Designing a minibinder for the molybdopterin synthase sulfur carrier subunit

The binder covered a sheet face of the bacterial molybdopterin synthase sulfur carrier subunit, where aromatic and aliphatic side chains lay exposed. A short loop bordered this patch on one side, and the C-terminal tail, ending in two glycines, ran out from the other.

Target sequence: MKIELNLYASLARYLPRDAGAPGNRIREVSEGTTILELLHDLQVPMDKVKLIFVNGLHARSDEILREGDRVGVFPPVAGG

Starting minibinder, 73 residues: GEEEEEEFYNDLFTKILLKIMRVLQEKGLEEAERVFKEELKKIEEEVDDEERKEYMKELLRQGMEWLRDIMEQ

The predicted pose of the binder on its target:
């Protein structure tokens, strides 16, 4: 299934330089994949994740992704 | 110390962004835009460290840009 993943600020470095599809924010994931699993596979340290949104709504990392979800992930504003 | 200061600014940003998203859901994009502009001014007034201030403002702008993009779909 396909989802859109936006990693902001310092988190953008964890997006693969994958040029296989138009717009490098589209990710293909297995059905039943959680947000946590997605970020783990991209090697995003969870202590660098402050807020997660799905389709404009605040989300938890253990939520299951669905086809066409638009995910936004924001870091803490200070420190690292 | 620095750890307490960092927690303060992270909590402030979190509250601001969640507020804008709640306003977007409850009152629509026009009101969310108004709140966004008000919150940018609050950051400008309350955050003394210039580098942190500019980073917070830029991150909030990116968040708002993402919200606008979602609404246009």
């Amino acid at each position: 299934m396909k989802i859109e993943l936006n990693l902001y600020a310092s988190l953008a470095r964890y997006l693969p330089r994958d040029a296989g599809a138009p717009g490098n924010r589209i990710r293909e994931v297995s059905e039943g994949t959680t947000i946590l699993e997605l970020l783990h596979d991209l090697q995003v340290p969870m202590d660098k994740v402050k807020l997660i949104f799905v389709n404009g709504l605040h989300a938890r990392s253990d939520e299951i992704l669905r086809e066409g979800d638009r995910v936004g992930v924001f870091p803490p504003v200070a420190g690292g | 110390g620095e750890e307490e200061e960092e927690e303060f600014y992270n909590d402030l940003f979190t509250k601001i962004l969640l507020k804008i998203m709640r306003v977007l859901q409850e009152k629509g994009l026009e009101e969310a835009e108004r709140v966004f502009k008000e919150e940018l001014k609050k950051i400008e007034e309350e955050v003394d460290d210039e580098e942190r201030k500019e980073y917070m403002k830029e991150l909030l702008r990116q968040g708002m840009e993402w919200l606008r993009d979602i609404m246009e779909q």

All structures and binding effects described here were computed, and none was measured experimentally.

The starting design met the target with helices 1 and 3. Helix 1 ran from the target's tail across its L51 and F53, while helix 3 lay against target V77, F74 and Y8 and ended beside target R70. Below, residues belong to the binder unless marked as the target's.

1. The first candidate combined E to Y at position 2, Q to R at position 25 and R to F at position 52. The modelled interaction became stronger, and this design became the current lead. R52 had only grazed target A78, whereas F52 rested against target V77 and A78, a nonpolar stretch suited to a phenyl ring. Position 2 still made no lasting contact, and position 25 loosened its hold on target L57. F52 was thus the likeliest contributor, though it was not tested alone.

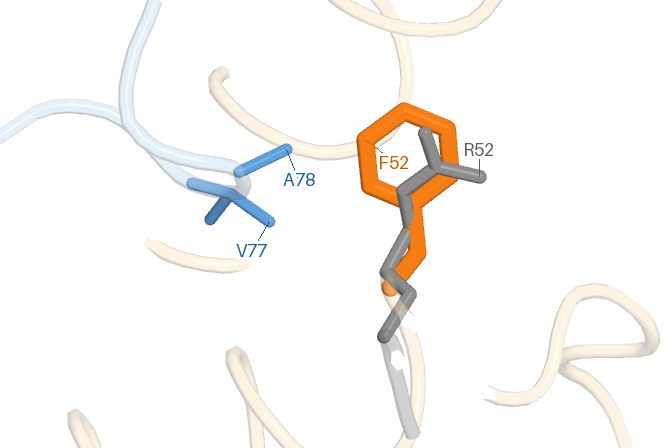
R to F at position 52 beside target V77 and A78, with the old side chain gray, the new one orange and target residues blue. Dashes in these pictures mark polar contacts in a single prediction; only those that persist from model to model count as bonds in the text.

2. Changing E to L at position 6 made the modelled interaction much weaker. E6 had only brushed target V77, A78 and G80, yet with leucine the binder could not be placed reliably. Such light contacts did not explain so large a loss.

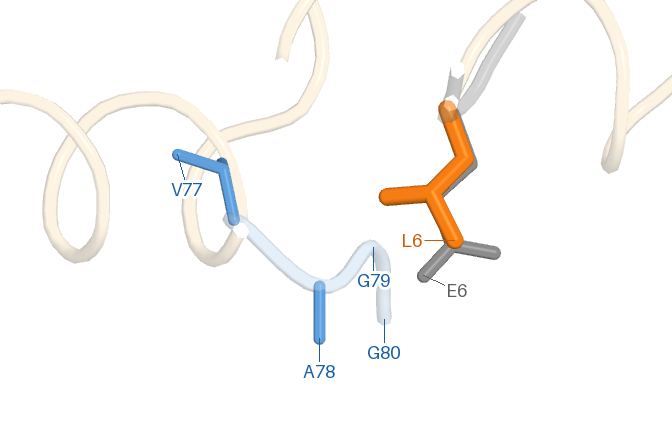
E to L at position 6, near target V77 to G80.

3. With Q to F at position 62, the predicted interaction weakened sharply. Q62 had lain against target Y8 and A9 and formed a hydrogen bond to the latter's backbone. A phenyl ring cannot make that bond and needs more room, either of which may explain why no dependable binding arrangement emerged.

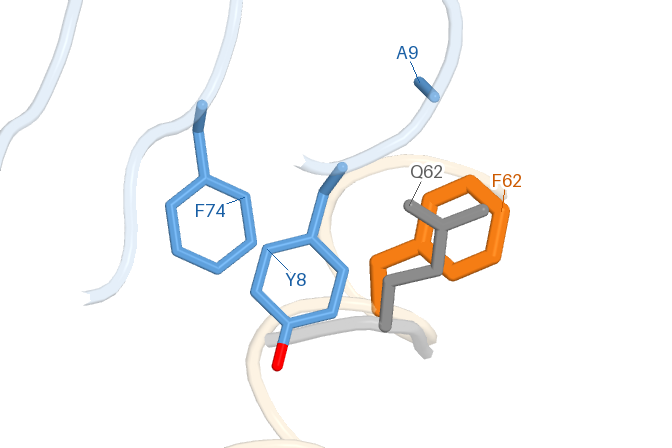
Q to F at position 62, with target Y8, A9 and F74.

4. The substitution Y to W at position 55 gave a weaker modelled interaction. Tyrosine had touched target V77 and A78, but tryptophan kept only the valine. L59 shifted from target V77 to target F74, and new tail contacts from Y2 and E6 did not compensate. The larger ring probably fitted poorly beside the tail.

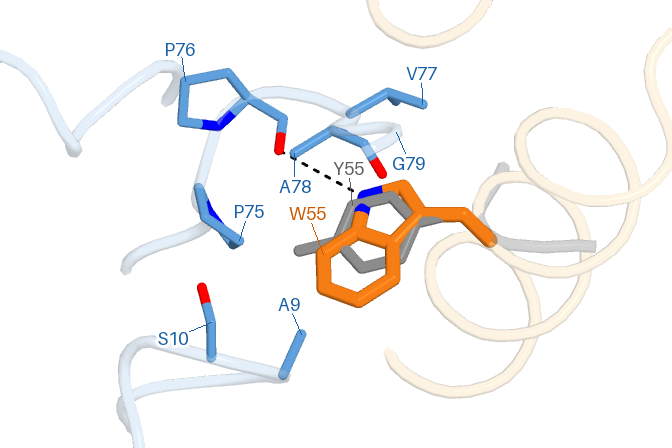
Y to W at position 55, with target A9, S10 and P75 to G79.

5. This candidate carried L to S at position 17, R to E at position 25 and L to M at position 59. Its computed interaction was far weaker, with no trustworthy placement. In the current lead, L17 had met target F53, R25 had skimmed target L57, and L59 had covered target P75 and V77. Removing nonpolar bulk from beside target F53 was a plausible cause, but the effects could not be separated.

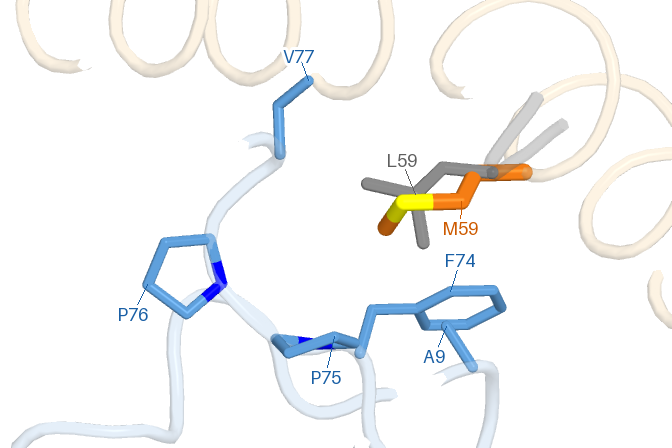
L to M at position 59, with target A9 and F74 to V77.

6. After W to Y at position 66, the modelled interaction grew stronger, and the substitution was kept. Tryptophan had spread over target N6, Y8, F53, G56 and G72. Tyrosine gave up target N6, added target V71 and F74, and hydrogen-bonded to the backbone of target N55, G56 and R70. D69 also regained a salt bridge to target R70 that had been lost in candidate 1. The site appeared to suit a ring tipped with a hydroxyl that could reach the backbone at its edge.

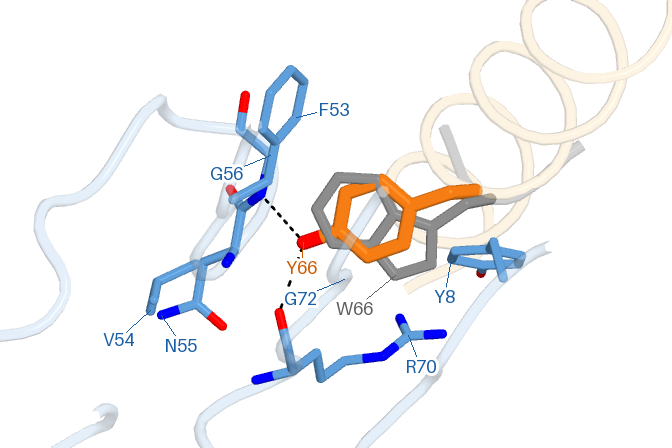
W to Y at position 66, among target Y8, F53, N55, G56, R70 and G72.

7. Together, E to Q at position 6, L to I at position 17 and M to R at position 21 left the predicted interaction about the same, so the current lead stood. Q6 gained a hydrogen bond to the backbone of target V77, and I17 preserved the contact with target F53. R21 only skirted target F53, G56 and L57, where methionine had nestled. Gains and losses may have cancelled.

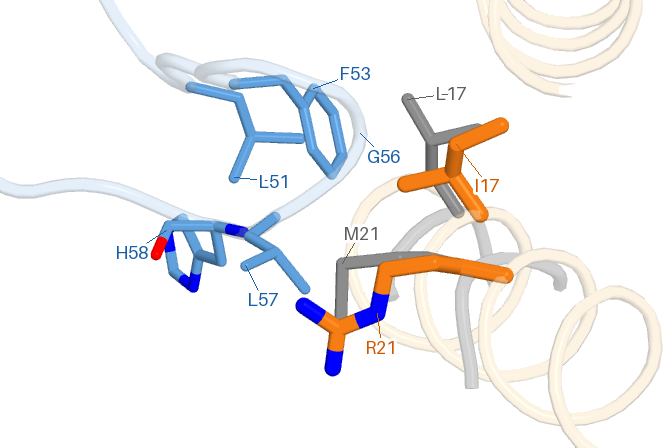
M to R at position 21 and L to I at position 17, with target L51, F53 and G56 to H58.

8. The next candidate joined Y to V at position 9, Y to W at position 66 and D to E at position 69. A much weaker modelled interaction resulted, and the binder's position became uncertain. Y9 had been only marginally in touch with target V77, but Y66 had supplied backbone hydrogen bonds and D69 had paired with target R70. Since earlier leads had accommodated W66, that reversal alone probably did not explain the collapse.

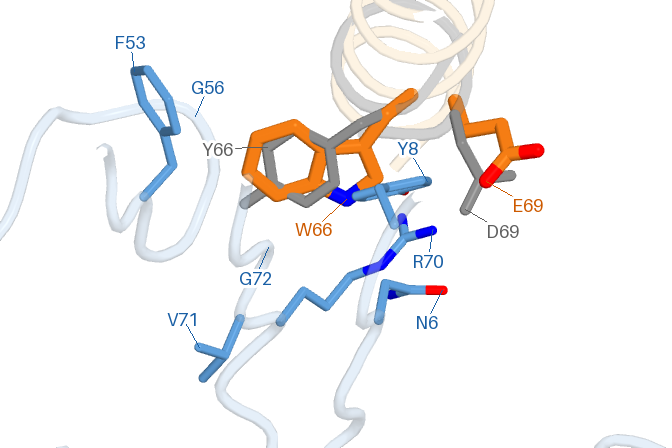
Y to W at position 66 and D to E at position 69, with target Y8, F53, G56 and R70.

9. On its own, Y to H at position 66 greatly weakened the computed interaction. Histidine still touched target Y8, F53, G72 and F74 and formed a hydrogen bond to the first of these. However, tyrosine's backbone bonds vanished, as did the salt bridge from D69 to target R70. The smaller, more polar ring seemed unable to span the site.

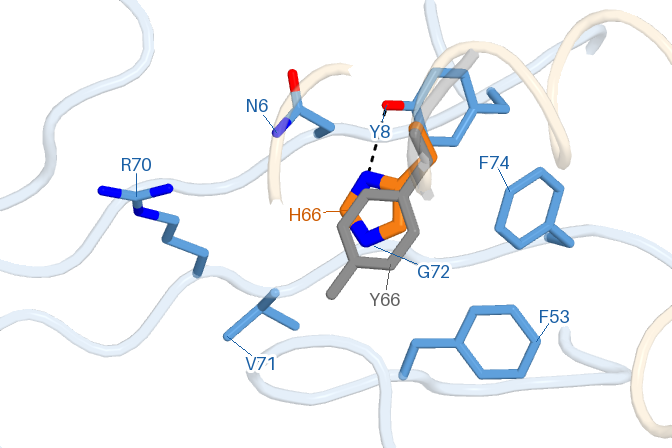
Y to H at position 66, with target Y8, F53, R70, G72 and F74.

10. Exchanging M to R at position 56 strengthened the modelled interaction and produced a new lead. Both side chains leaned on target V77, so the visible differences lay elsewhere. N10 gained a hydrogen bond to the backbone of target A78 and F13 reached target F74, while some other helix 1 contacts lapsed. The benefit may have come from a small resettling of the binder, as no partner for the new charge appeared.

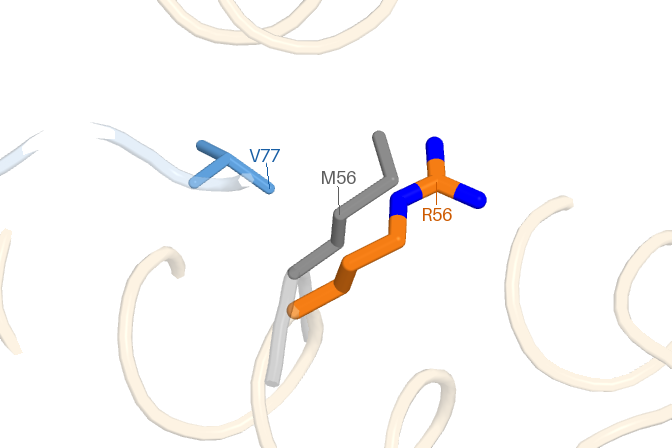
M to R at position 56, beside target V77.

11. When F to K at position 52, Q to F at position 62 and Y to H at position 66 were combined, the predicted interaction became far weaker. No convincing complex formed. The replaced residues had covered target V77 and A78 and supplied hydrogen bonds to the target's backbone. The substitutions at 62 and 66 had each been very damaging alone, so little could be concluded about K52.

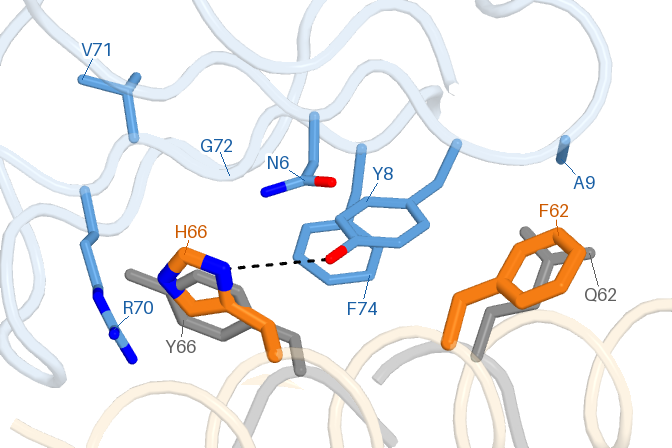
Y to H at position 66 and Q to F at position 62, with target Y8, A9, R70 and F74.

12. This candidate brought N to S at position 10, Y to N at position 55 and R to L at position 56. The modelled interaction became much stronger, and all three were carried forward. S10 stayed against target K50 and P76, keeping the hydrogen bond to the backbone of target V77 but not that to target A78. Binder N55 now bonded to the backbone of target A78, whereas Y55 had bonded to that of target P76. L56 offered target V77 a wholly nonpolar partner, and Y2 gained a hydrogen bond to the backbone of target G79. Smaller side chains may have let the tail settle more snugly, although no single substitution could be credited.

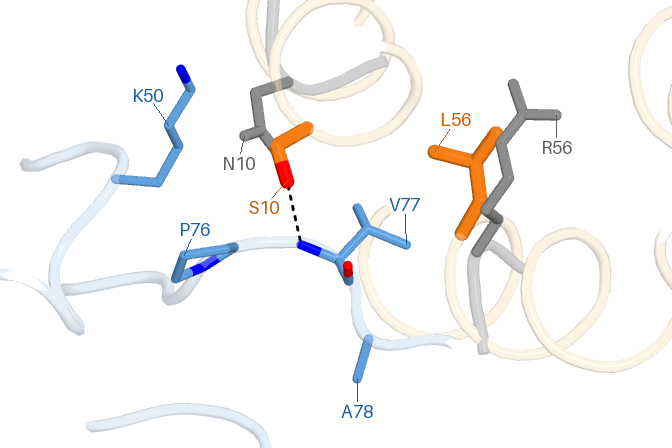
N to S at position 10 and R to L at position 56, with target K50 and P76 to A78.

13. Introducing F to K at position 8, D to K at position 48 and E to G at position 51 made little difference to the computed interaction, and none was retained. Positions 8 and 48 had no persistent target contact before or after. G51 gave up most of the glutamate's contact with target G79 and G80, while binder N55 gained a possibly compensating hydrogen bond to the backbone of target G79.

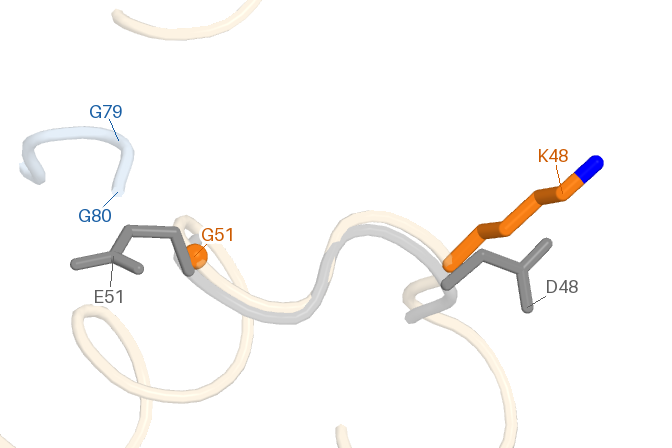
E to G at position 51 and D to K at position 48, with target G79 and G80.

14. With Y to F at position 9, L to A at position 67 and I to V at position 70, the modelled interaction held roughly steady, and the current lead remained. F9 met target V77 as tyrosine had. A67 lost contact with target F53 and G56, while V70 stayed on target N55 and G56 but no longer reached target R70. The D69 salt bridge disappeared, and R25 gained a hydrogen bond to the backbone of target G56. This end of the interface appeared to tolerate trimming.

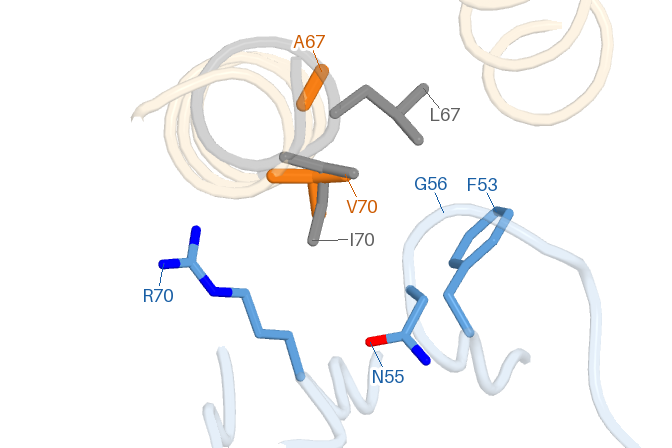
I to V at position 70 and L to A at position 67, with target F53, N55, G56 and R70.

15. A weaker predicted interaction followed from Y to F at position 66. Phenylalanine still sat among target Y8, F53, V71 and G72, but lacked the hydrogen bonds to the backbone of target N55, G56 and R70. Because only the hydroxyl had been removed, this was the clearest suggestion that those bonds contributed to tyrosine's advantage.

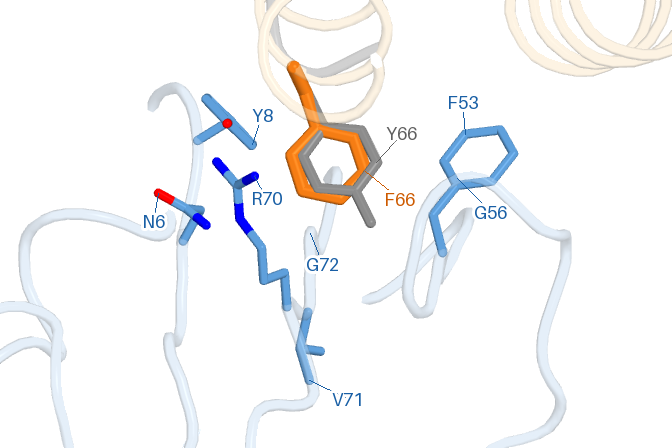
Y to F at position 66, with target Y8, F53, G56 and R70 to G72.

16. The substitutions L to M at position 17, E to G at position 51 and L to Q at position 59 left the modelled interaction essentially level and were not adopted. M17 kept target L51 and F53 but lost target F74. Q59 also lost that ring, yet stayed against target P75 and added a hydrogen bond to its backbone, perhaps an even trade. G51 again made only faint contact with the tail.

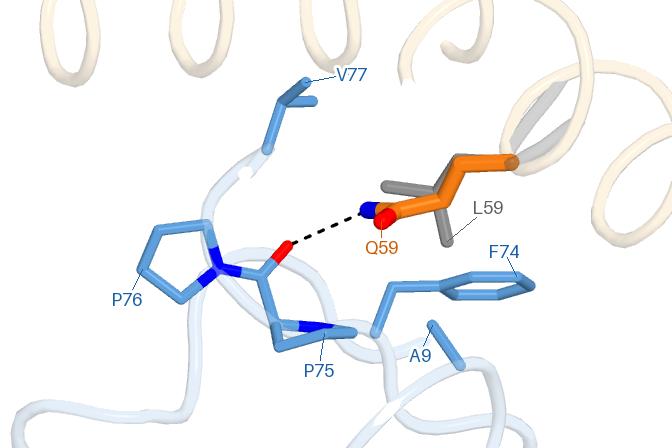
L to Q at position 59, with target A9 and F74 to V77.

17. Tested alone, E to G at position 51 left the computed interaction about unchanged, and the current lead was retained. Contact with target G79 and G80 faded, and binder N55 once more bonded to the backbone of target G79. The glutamate's contact with the tip of the tail therefore seemed dispensable.

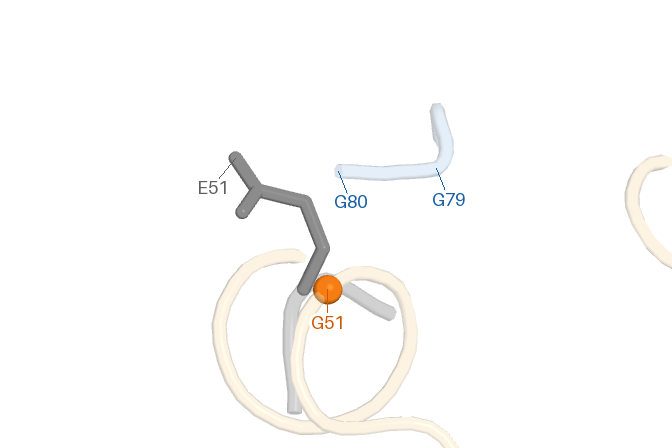
E to G at position 51, beside target G79 and G80.

The best design overall was candidate 12, with a confidently predicted interface and a much stronger modelled interaction than the starting design. It differed from the start in carrying Y2, S10, R25, F52, N55, L56 and Y66.

Final sequence: GYEEEEEFYSDLFTKILLKIMRVLREKGLEEAERVFKEELKKIEEEVDDEEFKENLKELLRQGMEYLRDIMEQ

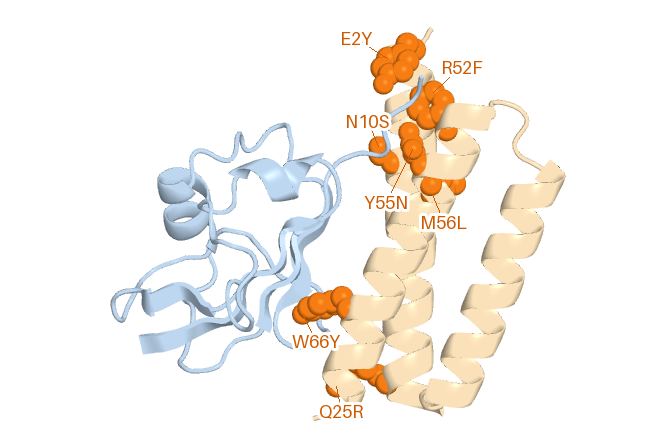
The whole final complex, with the target pale blue, the binder pale orange and side chains that differ from the start as orange spheres.

On the sheet face, the predictions favored tyrosine at position 66, with its ring against target Y8 and F53 and its hydroxyl reaching the nearby backbone. Tryptophan, phenylalanine and especially histidine served less well. They also favored glutamine at position 62, bonded to the backbone of target A9. Nonpolar residues at positions 13, 17 and 18 covered target L51 and F53, and isoleucine or methionine was tolerated at 17 alongside other substitutions.

Along the tail, the favored combination placed nonpolar side chains at positions 52 and 56 against target V77, with small polar ones at 10 and 55 bonding to the backbone, although this preference rested on grouped substitutions. Positions 51, 67 and 70 appeared more forgiving. The predictions argued against leucine at 6, tryptophan at 55, phenylalanine at 62 and, less certainly, serine at 17. Overall, they favored a binder that covered the target's exposed nonpolar side chains and offered well-placed hydrogen bonds to the backbone around them.